# A nanobody against a bifunctional nuclease family protein

An arginine near the end of a helix marks this site on a bifunctional nuclease family protein from Propionibacteriaceae. Around it lie leucines, an aspartate and loops with accessible backbone.

Target, possibly one domain of the protein: MIQLLFGDVRVTDHAVSPVLVLKELDGERQLAIWISAAAGAAILSALEPESVDYPSTHDLLVEALASQGALIERLNITSAADGIFHAELSINGMTVTCRASDGVALALRCGAPMFVADEVMADAGVTQAQLAAGDEWPESTADEVEQFRAFLANVNADDFDERS

Starting nanobody: QVQLQESGGGLVQAGGSLRLSCAASGTSFRFYLMGWYRQAPGKEREFVATITIKGYGRYADSVKGRFTISRDNAKNTVYLQMNSLKPEDTAVYYCAVWDPNDASANGDADYWGQGTQVTVSS

Predicted structure:
Amino acid sequence: MIQLLFGDVRVTDHAVSPVLVLKELDGERQLAIWISAAAGAAILSALEPESVDYPSTHDLLVEALASQGALIERLNITSAADGIFHAELSINGMTVTCRASDGVALALRCGAPMFVADEVMADAGVTQAQLAAGDEWPESTADEVEQFRAFLANVNADDFDERS
Amino acid sequence: QVQLQESGGGLVQAGGSLRLSCAASGTSFRFYLMGWYRQAPGKEREFVATITIKGYGRYADSVKGRFTISRDNAKNTVYLQMNSLKPEDTAVYYCAVWDPNDASANGDADYWGQGTQVTVSS
């Protein structure tokens, strides 16, 4: 297993889904994972203080686990095929299958370390130079990240709440 | 340019308590992750505790139940309350912060403090 750190969430003007970038701890390789706009918002929200209104679903999930003495020990990205990354959380010695984006959103909230299988990094990993040179990768700057966060704030997570 | 100022170290008897603090200045950004590491003479720097911007703390097994990490997001300041101190806790304690918007930091903390000495007498 190779340890990963959060890199960023990259977006384009309007044409492409956000890209989650995770970086190899002791190396130059990165994973670029296509995610939904909602997943991008959930991940970026993990990097902000708690909302004054009410917790998001991911915040609530971490709070609910904590209230039962449960600790998310780590996130593992275990396989990848056709751009789909499979992940699992280790919670009090138990394994729970999840989407990679949900695993990252939760891991960032509670500070759980993140890992990827060696074969996944070998197959899907790219260097920062390869990522920067690729025209298909969305450019991510402080201004673009802030515009994306402002857009998500105006679209409110409540628009994506469970419809009753 | 980010500067970290640590305080609260000193000499204390075994069983005593100290409270470390570390204020980050020189930026308006709030750090996603803040924490403490320590290094005893002749040993490698080891993890002590971290806390996320959401307030969730993690601890090394050797300090669980004795140490409490907390943070004040408005002040970009992290605290380490150290109770029931043991001679084995003697070390230089380093503040560390991670900025999720700084892509240049590959695995290491983006910024480190200069360290504060904690000495626990037996």

All structures and outcomes here are computed, and none has been tested experimentally. Numbering is sequential along each chain, not an antibody scheme, and mutations are always in the binder.

The starting binder surrounds that arginine, target R109, with CDR2 residues T52 and K54, while Y32 and P100 rest on target L47. Each design is built on the running best and compared with it.

## Y32V/R58T/G107I

Y32V/R58T/G107I is predicted to bind far more weakly, and the model cannot place it reliably. In CDR1, Y32 covers target L47 and L108 and hydrogen-bonds to the L108 backbone. In CDR2, R58 bonds to the backbone of target I72, C110 and G111. The shorter replacements probably cannot reach these partners, while CDR3's G107 only grazes the target, but the three effects cannot be separated.

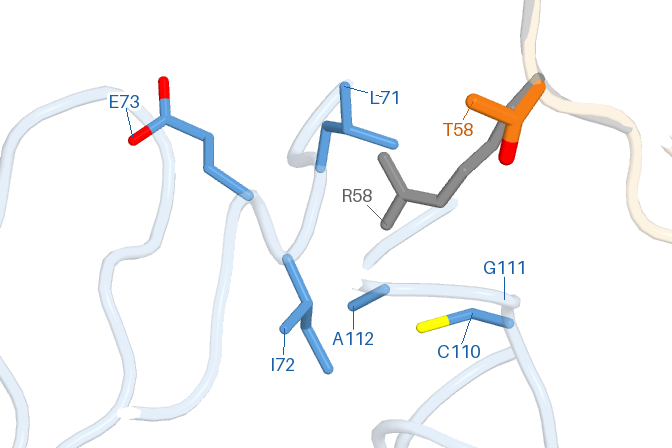
R58T overlaid on the earlier pose near target I72, C110 and G111, with the old side chain gray, the new one orange and target residues blue. In every panel, a dashed line is a polar contact in that particular model; the text counts only contacts that most of the models share.

## T52I

T52I is predicted to be strongly deleterious, leaving the binding mode uncertain. T52 sits against target R109 and C110 and hydrogen-bonds to the R109 backbone. Isoleucine keeps the branching but adds bulk and lacks the hydroxyl, so this spot probably needs a small polar group.

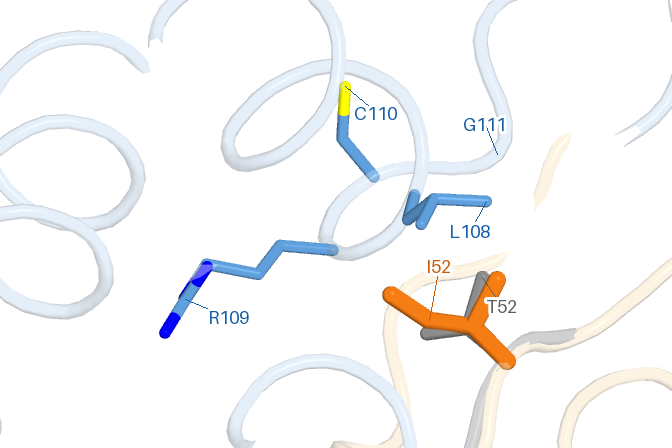
T52I overlaid on the earlier pose beside target R109 and C110.

## K54S

With K54S, the binder is predicted to bind much more weakly and has no dependable placement. K54 forms a salt bridge with target D59, bonds to the backbone of S45 and E48, and lies along A46 and R109. Serine avoids the like charge of R109, but is presumably too short to join this network.

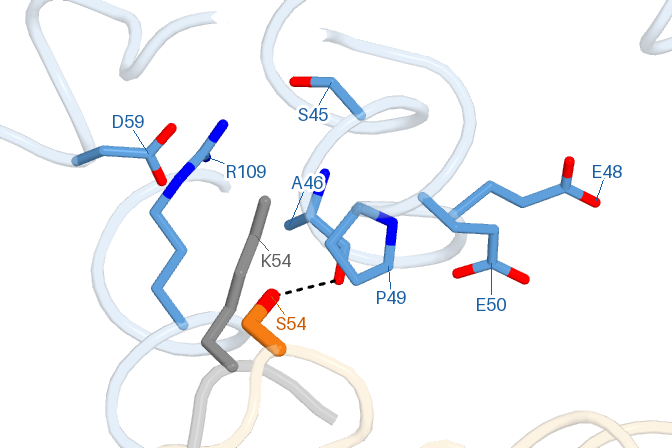
K54S among target S45, E48, D59 and R109.

## I53L/Y56A/R58Q

The CDR2 combination I53L/Y56A/R58Q is predicted to be highly deleterious, with no trustworthy complex. It reshapes the side chain lying on target L47, E48 and P49, removes the ring covering V62 and C110, and takes the charge from position 58. Any of these could contribute.

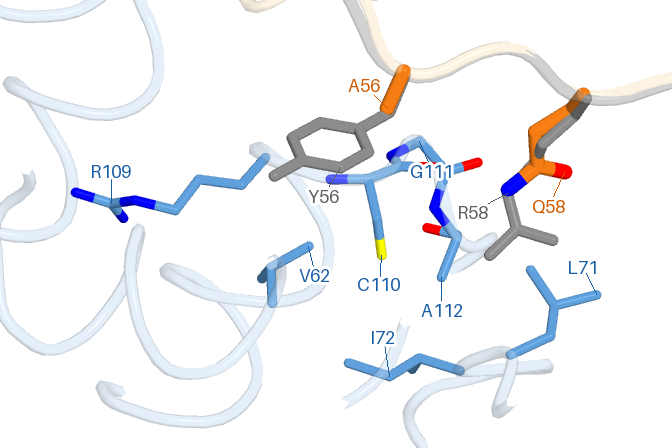
R58Q and Y56A overlaid on the earlier pose near target V62, I72 and C110.

## T52V/I53N/N101R

T52V/I53N/N101R is predicted to bind far more weakly, and its position is unresolved. Valine matches threonine's shape without the hydroxyl, and asparagine puts an amide against the greasy target L47 and P49. Both are plausible causes, though neither is isolated. N101, in CDR3, has no consistent contact to lose.

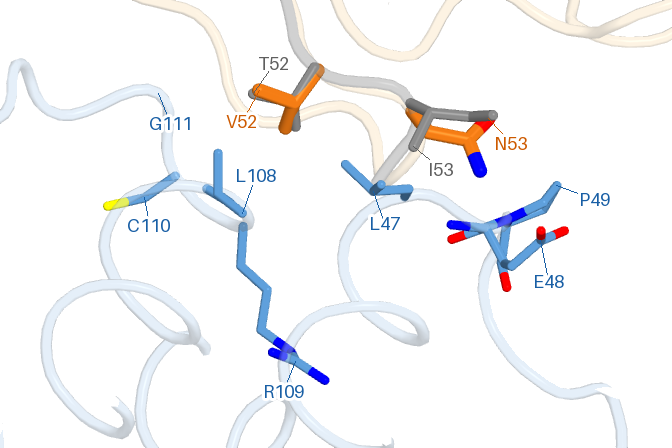
I53N and T52V overlaid on the earlier pose near target L47, P49 and R109.

## K54L

K54L is predicted to be severely deleterious and yields no reliable docking. Leucine offers more hydrocarbon than serine, yet cannot pair with target D59 or donate side-chain hydrogen bonds. Together, the two substitutions suggest that lysine's charged tip, held at full reach, is what matters.

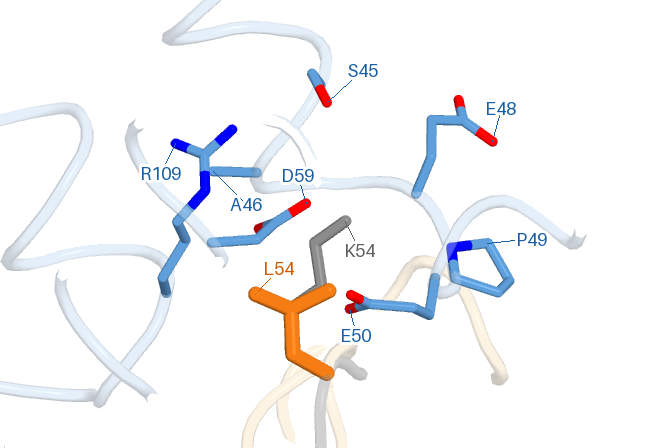
K54L overlaid on the earlier pose among target S45, E48, D59 and R109.

## F29S/R30S/N101S

F29S/R30S/N101S is predicted to bind more tightly and becomes the running best. In CDR1, position 29 has no lasting contact before or after, and position 30 gives up a faint touch on target P49. S101 only brushes target G7. These contacts do not explain the gain, and no single serine can be credited.

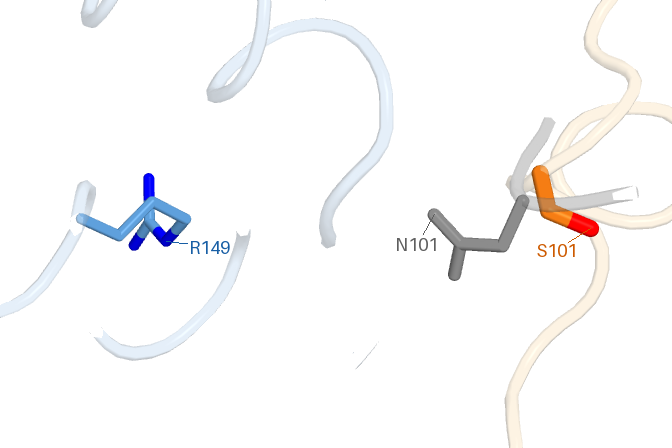
N101S shown with target R149.

## R58A

On this new background, R58A is predicted to be strongly deleterious, and the model settles on no clear pose. R58 here bonds to the backbone of target I72 and rests on G111. A methyl group can replace neither role, which points to the arginine as an anchor.

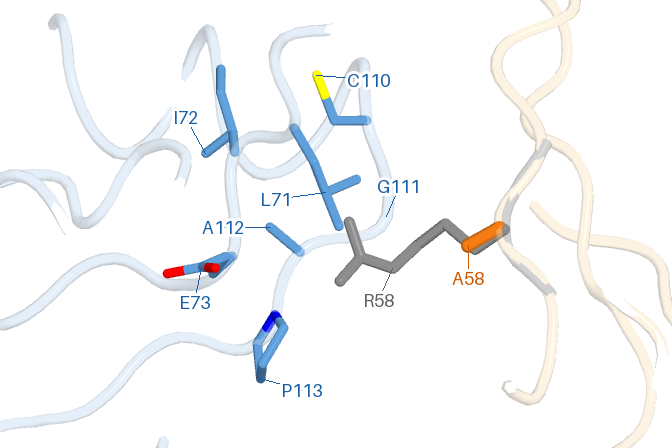
R58A overlaid on the earlier pose near target I72 and G111.

## R58Y/A103W/A105V

R58Y/A103W/A105V is predicted to bind much more weakly. Y58 meets target L71 but loses the I72 hydrogen bond. In CDR3, W103 lies on target G111 and V105 on P113, where the alanines made only glancing contacts. The added hydrophobic contact apparently fails to compensate, though the blame cannot be divided.

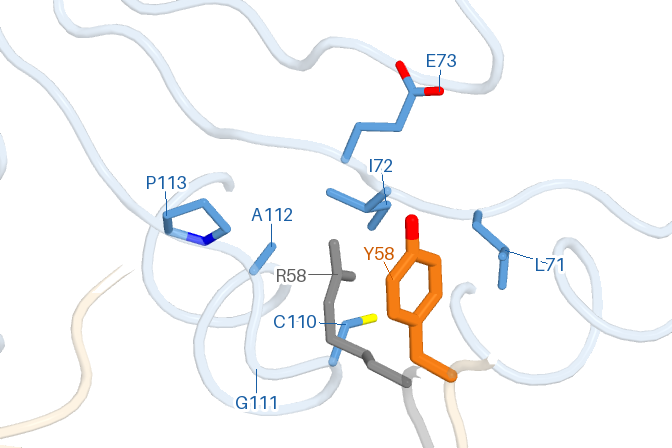
R58Y beside target L71, I72 and G111.

## Y56V

Y56V is predicted to be beneficial and is carried forward. The tyrosine spans target V62, L71 and C110, whereas valine sits against R109 and C110. Binder K54 also gains contact with target D59, and R58 with L71. A compact side chain may let both long neighbours settle closer.

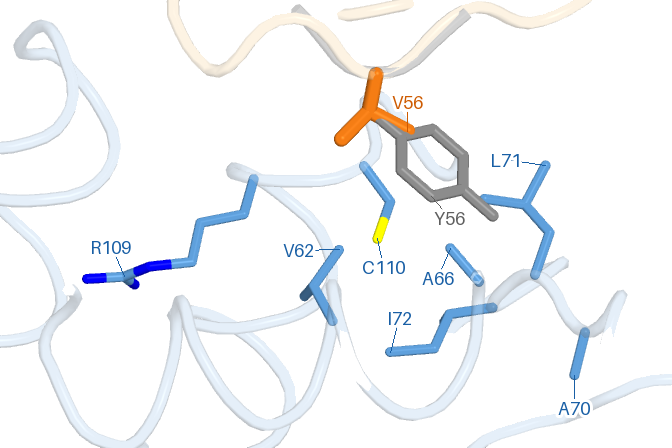
Y56V among target V62, L71, R109 and C110.

## R58Y

R58Y alone is predicted to bind far more weakly, with no credible placement. It removes the arginine that lies on target L71 and G111 and bonds to the I72 backbone. Since neither a ring nor alanine substitutes, the likely requirement is a long, flexible hydrogen-bond donor.

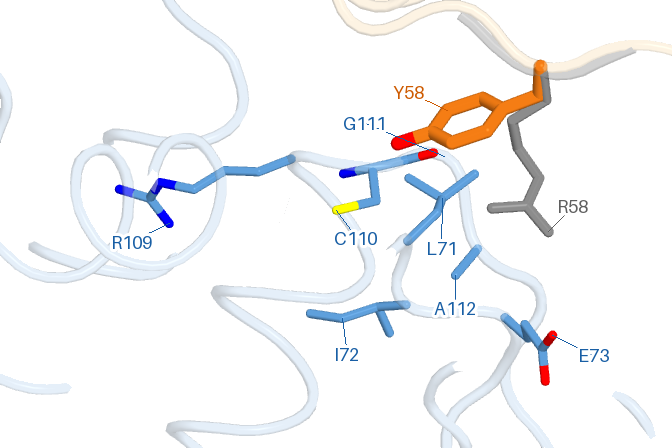
R58Y overlaid on the earlier pose near target L71, I72 and G111.

## I53V

I53V is predicted to be roughly neutral, and the running best keeps isoleucine. Valine touches the same target residues, L47, E48 and P49, so the extra carbon seems dispensable.

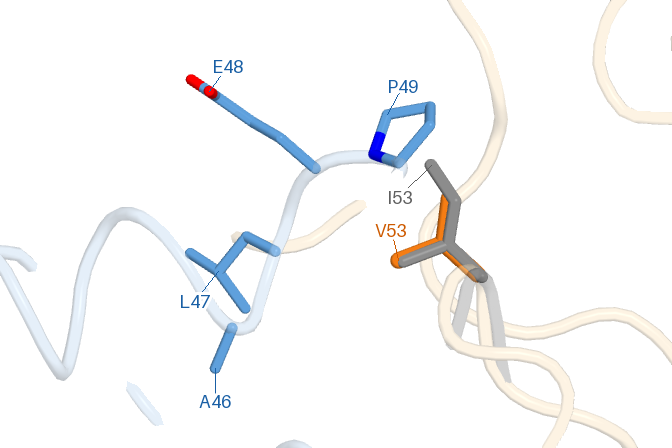
I53V against target L47, E48 and P49.

## A105L

With A105L, the binder is predicted to bind more tightly, making this the running best. Neither side chain contacts the target consistently. Neighbouring S104 gains contact with target L25, while K54 loses some packing against D59. The benefit may be indirect, through a shift in CDR3.

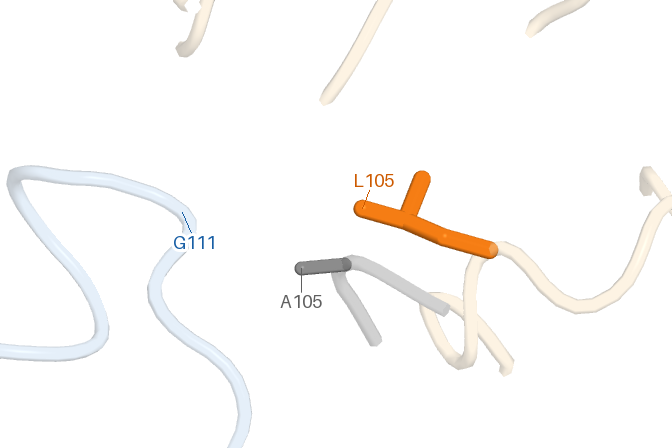
A105L near target G111, with the old binder overlaid on the new pose.

## D99R

D99R is predicted to be deleterious, although neither residue at this CDR3 position holds a steady target contact. Binder P100 leaves target F6 and S104 leaves L25, while L105 gains G111 and A112 and K54 regains packing on D59. The charge reversal may move the loop into a less favorable arrangement.

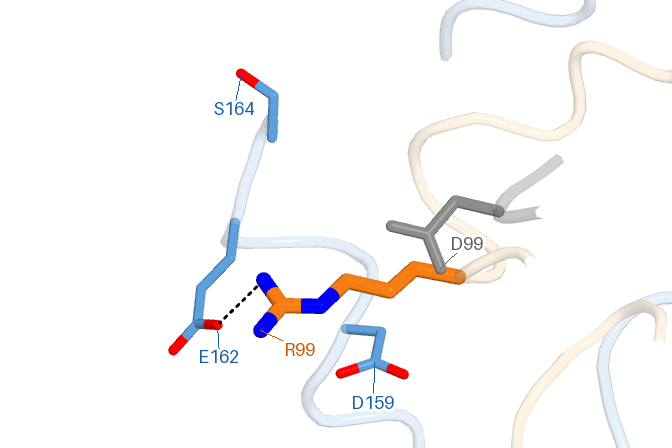
D99R shown with target D159, E162 and S164.

## D99R/A103W/A109P

D99R/A103W/A109P is predicted to bind more weakly. W103 trades alanine's light touch on target L5 for contact with G111, A112 and P113, while binder R99 and P109 find no stable partner. P100 again loses target F6. D99R could account for the decline, so the other mutations cannot be judged separately.

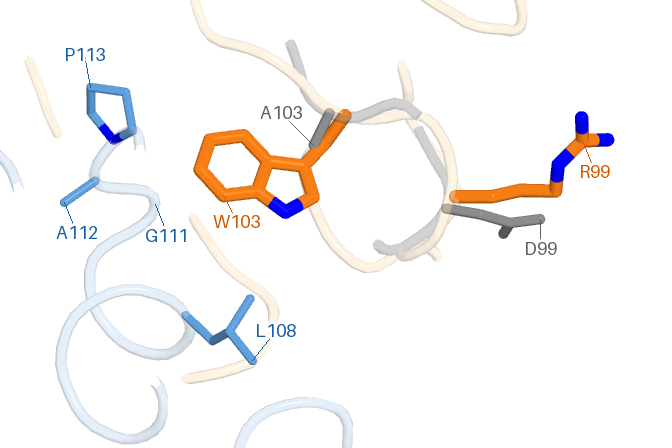
A103W and D99R shown with target G111, A112 and P113.

## D102S

D102S is predicted to be about neutral and is not kept. Both side chains merely skim target L5, suggesting that this CDR3 charge matters little.

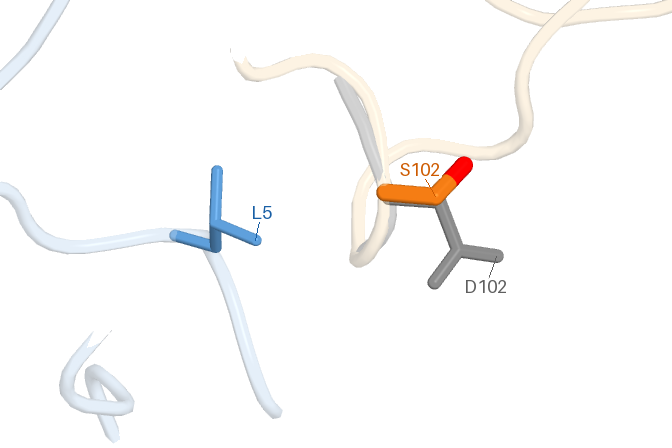
D102S beside target L5.

## What this target wants

The best design carries F29S/R30S/Y56V/N101S/A105L. It has a confidently modelled interface and is predicted to bind far more tightly than the starting nanobody.

Final sequence: QVQLQESGGGLVQAGGSLRLSCAASGTSSSFYLMGWYRQAPGKEREFVATITIKGVGRYADSVKGRFTISRDNAKNTVYLQMNSLKPEDTAVYYCAVWDPSDASLNGDADYWGQGTQVTVSS

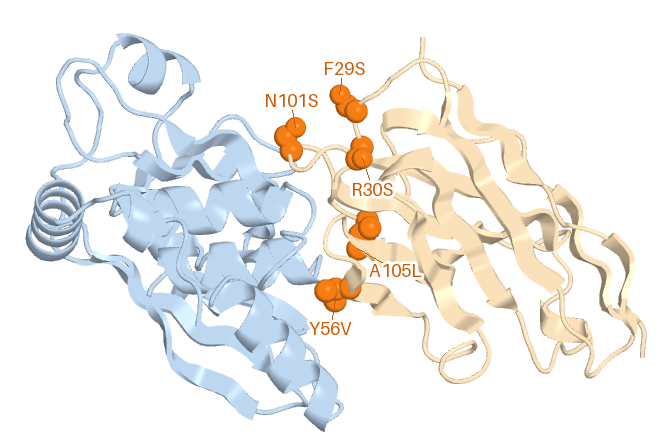
The final complex, with the target pale blue, the binder pale orange and side chains that differ from the start as orange spheres.

The predictions favor a CDR2 that hydrogen-bonds to the target's backbone. Small, polar T52 serves target R109; long, cationic K54 reaches S45, E48 and D59; and R58 engages I72, C110 and G111. Between them, they favor compact hydrophobic residues: isoleucine or valine at 53, and valine over tyrosine at 56.

Binder Y32 and P100 cover target L47, with Y32 also holding L108, though neither is tested alone. In CDR3, the models favor leucine at 105 and a loop that keeps P100 on target F6 and S104 on L25. The serines at 29, 30 and 101 are supported only as a group.

The predictions argue against replacing T52, K54 or R58, and against arginine at 99. Extra hydrophobic contact is not enough in itself, as both designs with W103 add some and are still predicted to bind more weakly.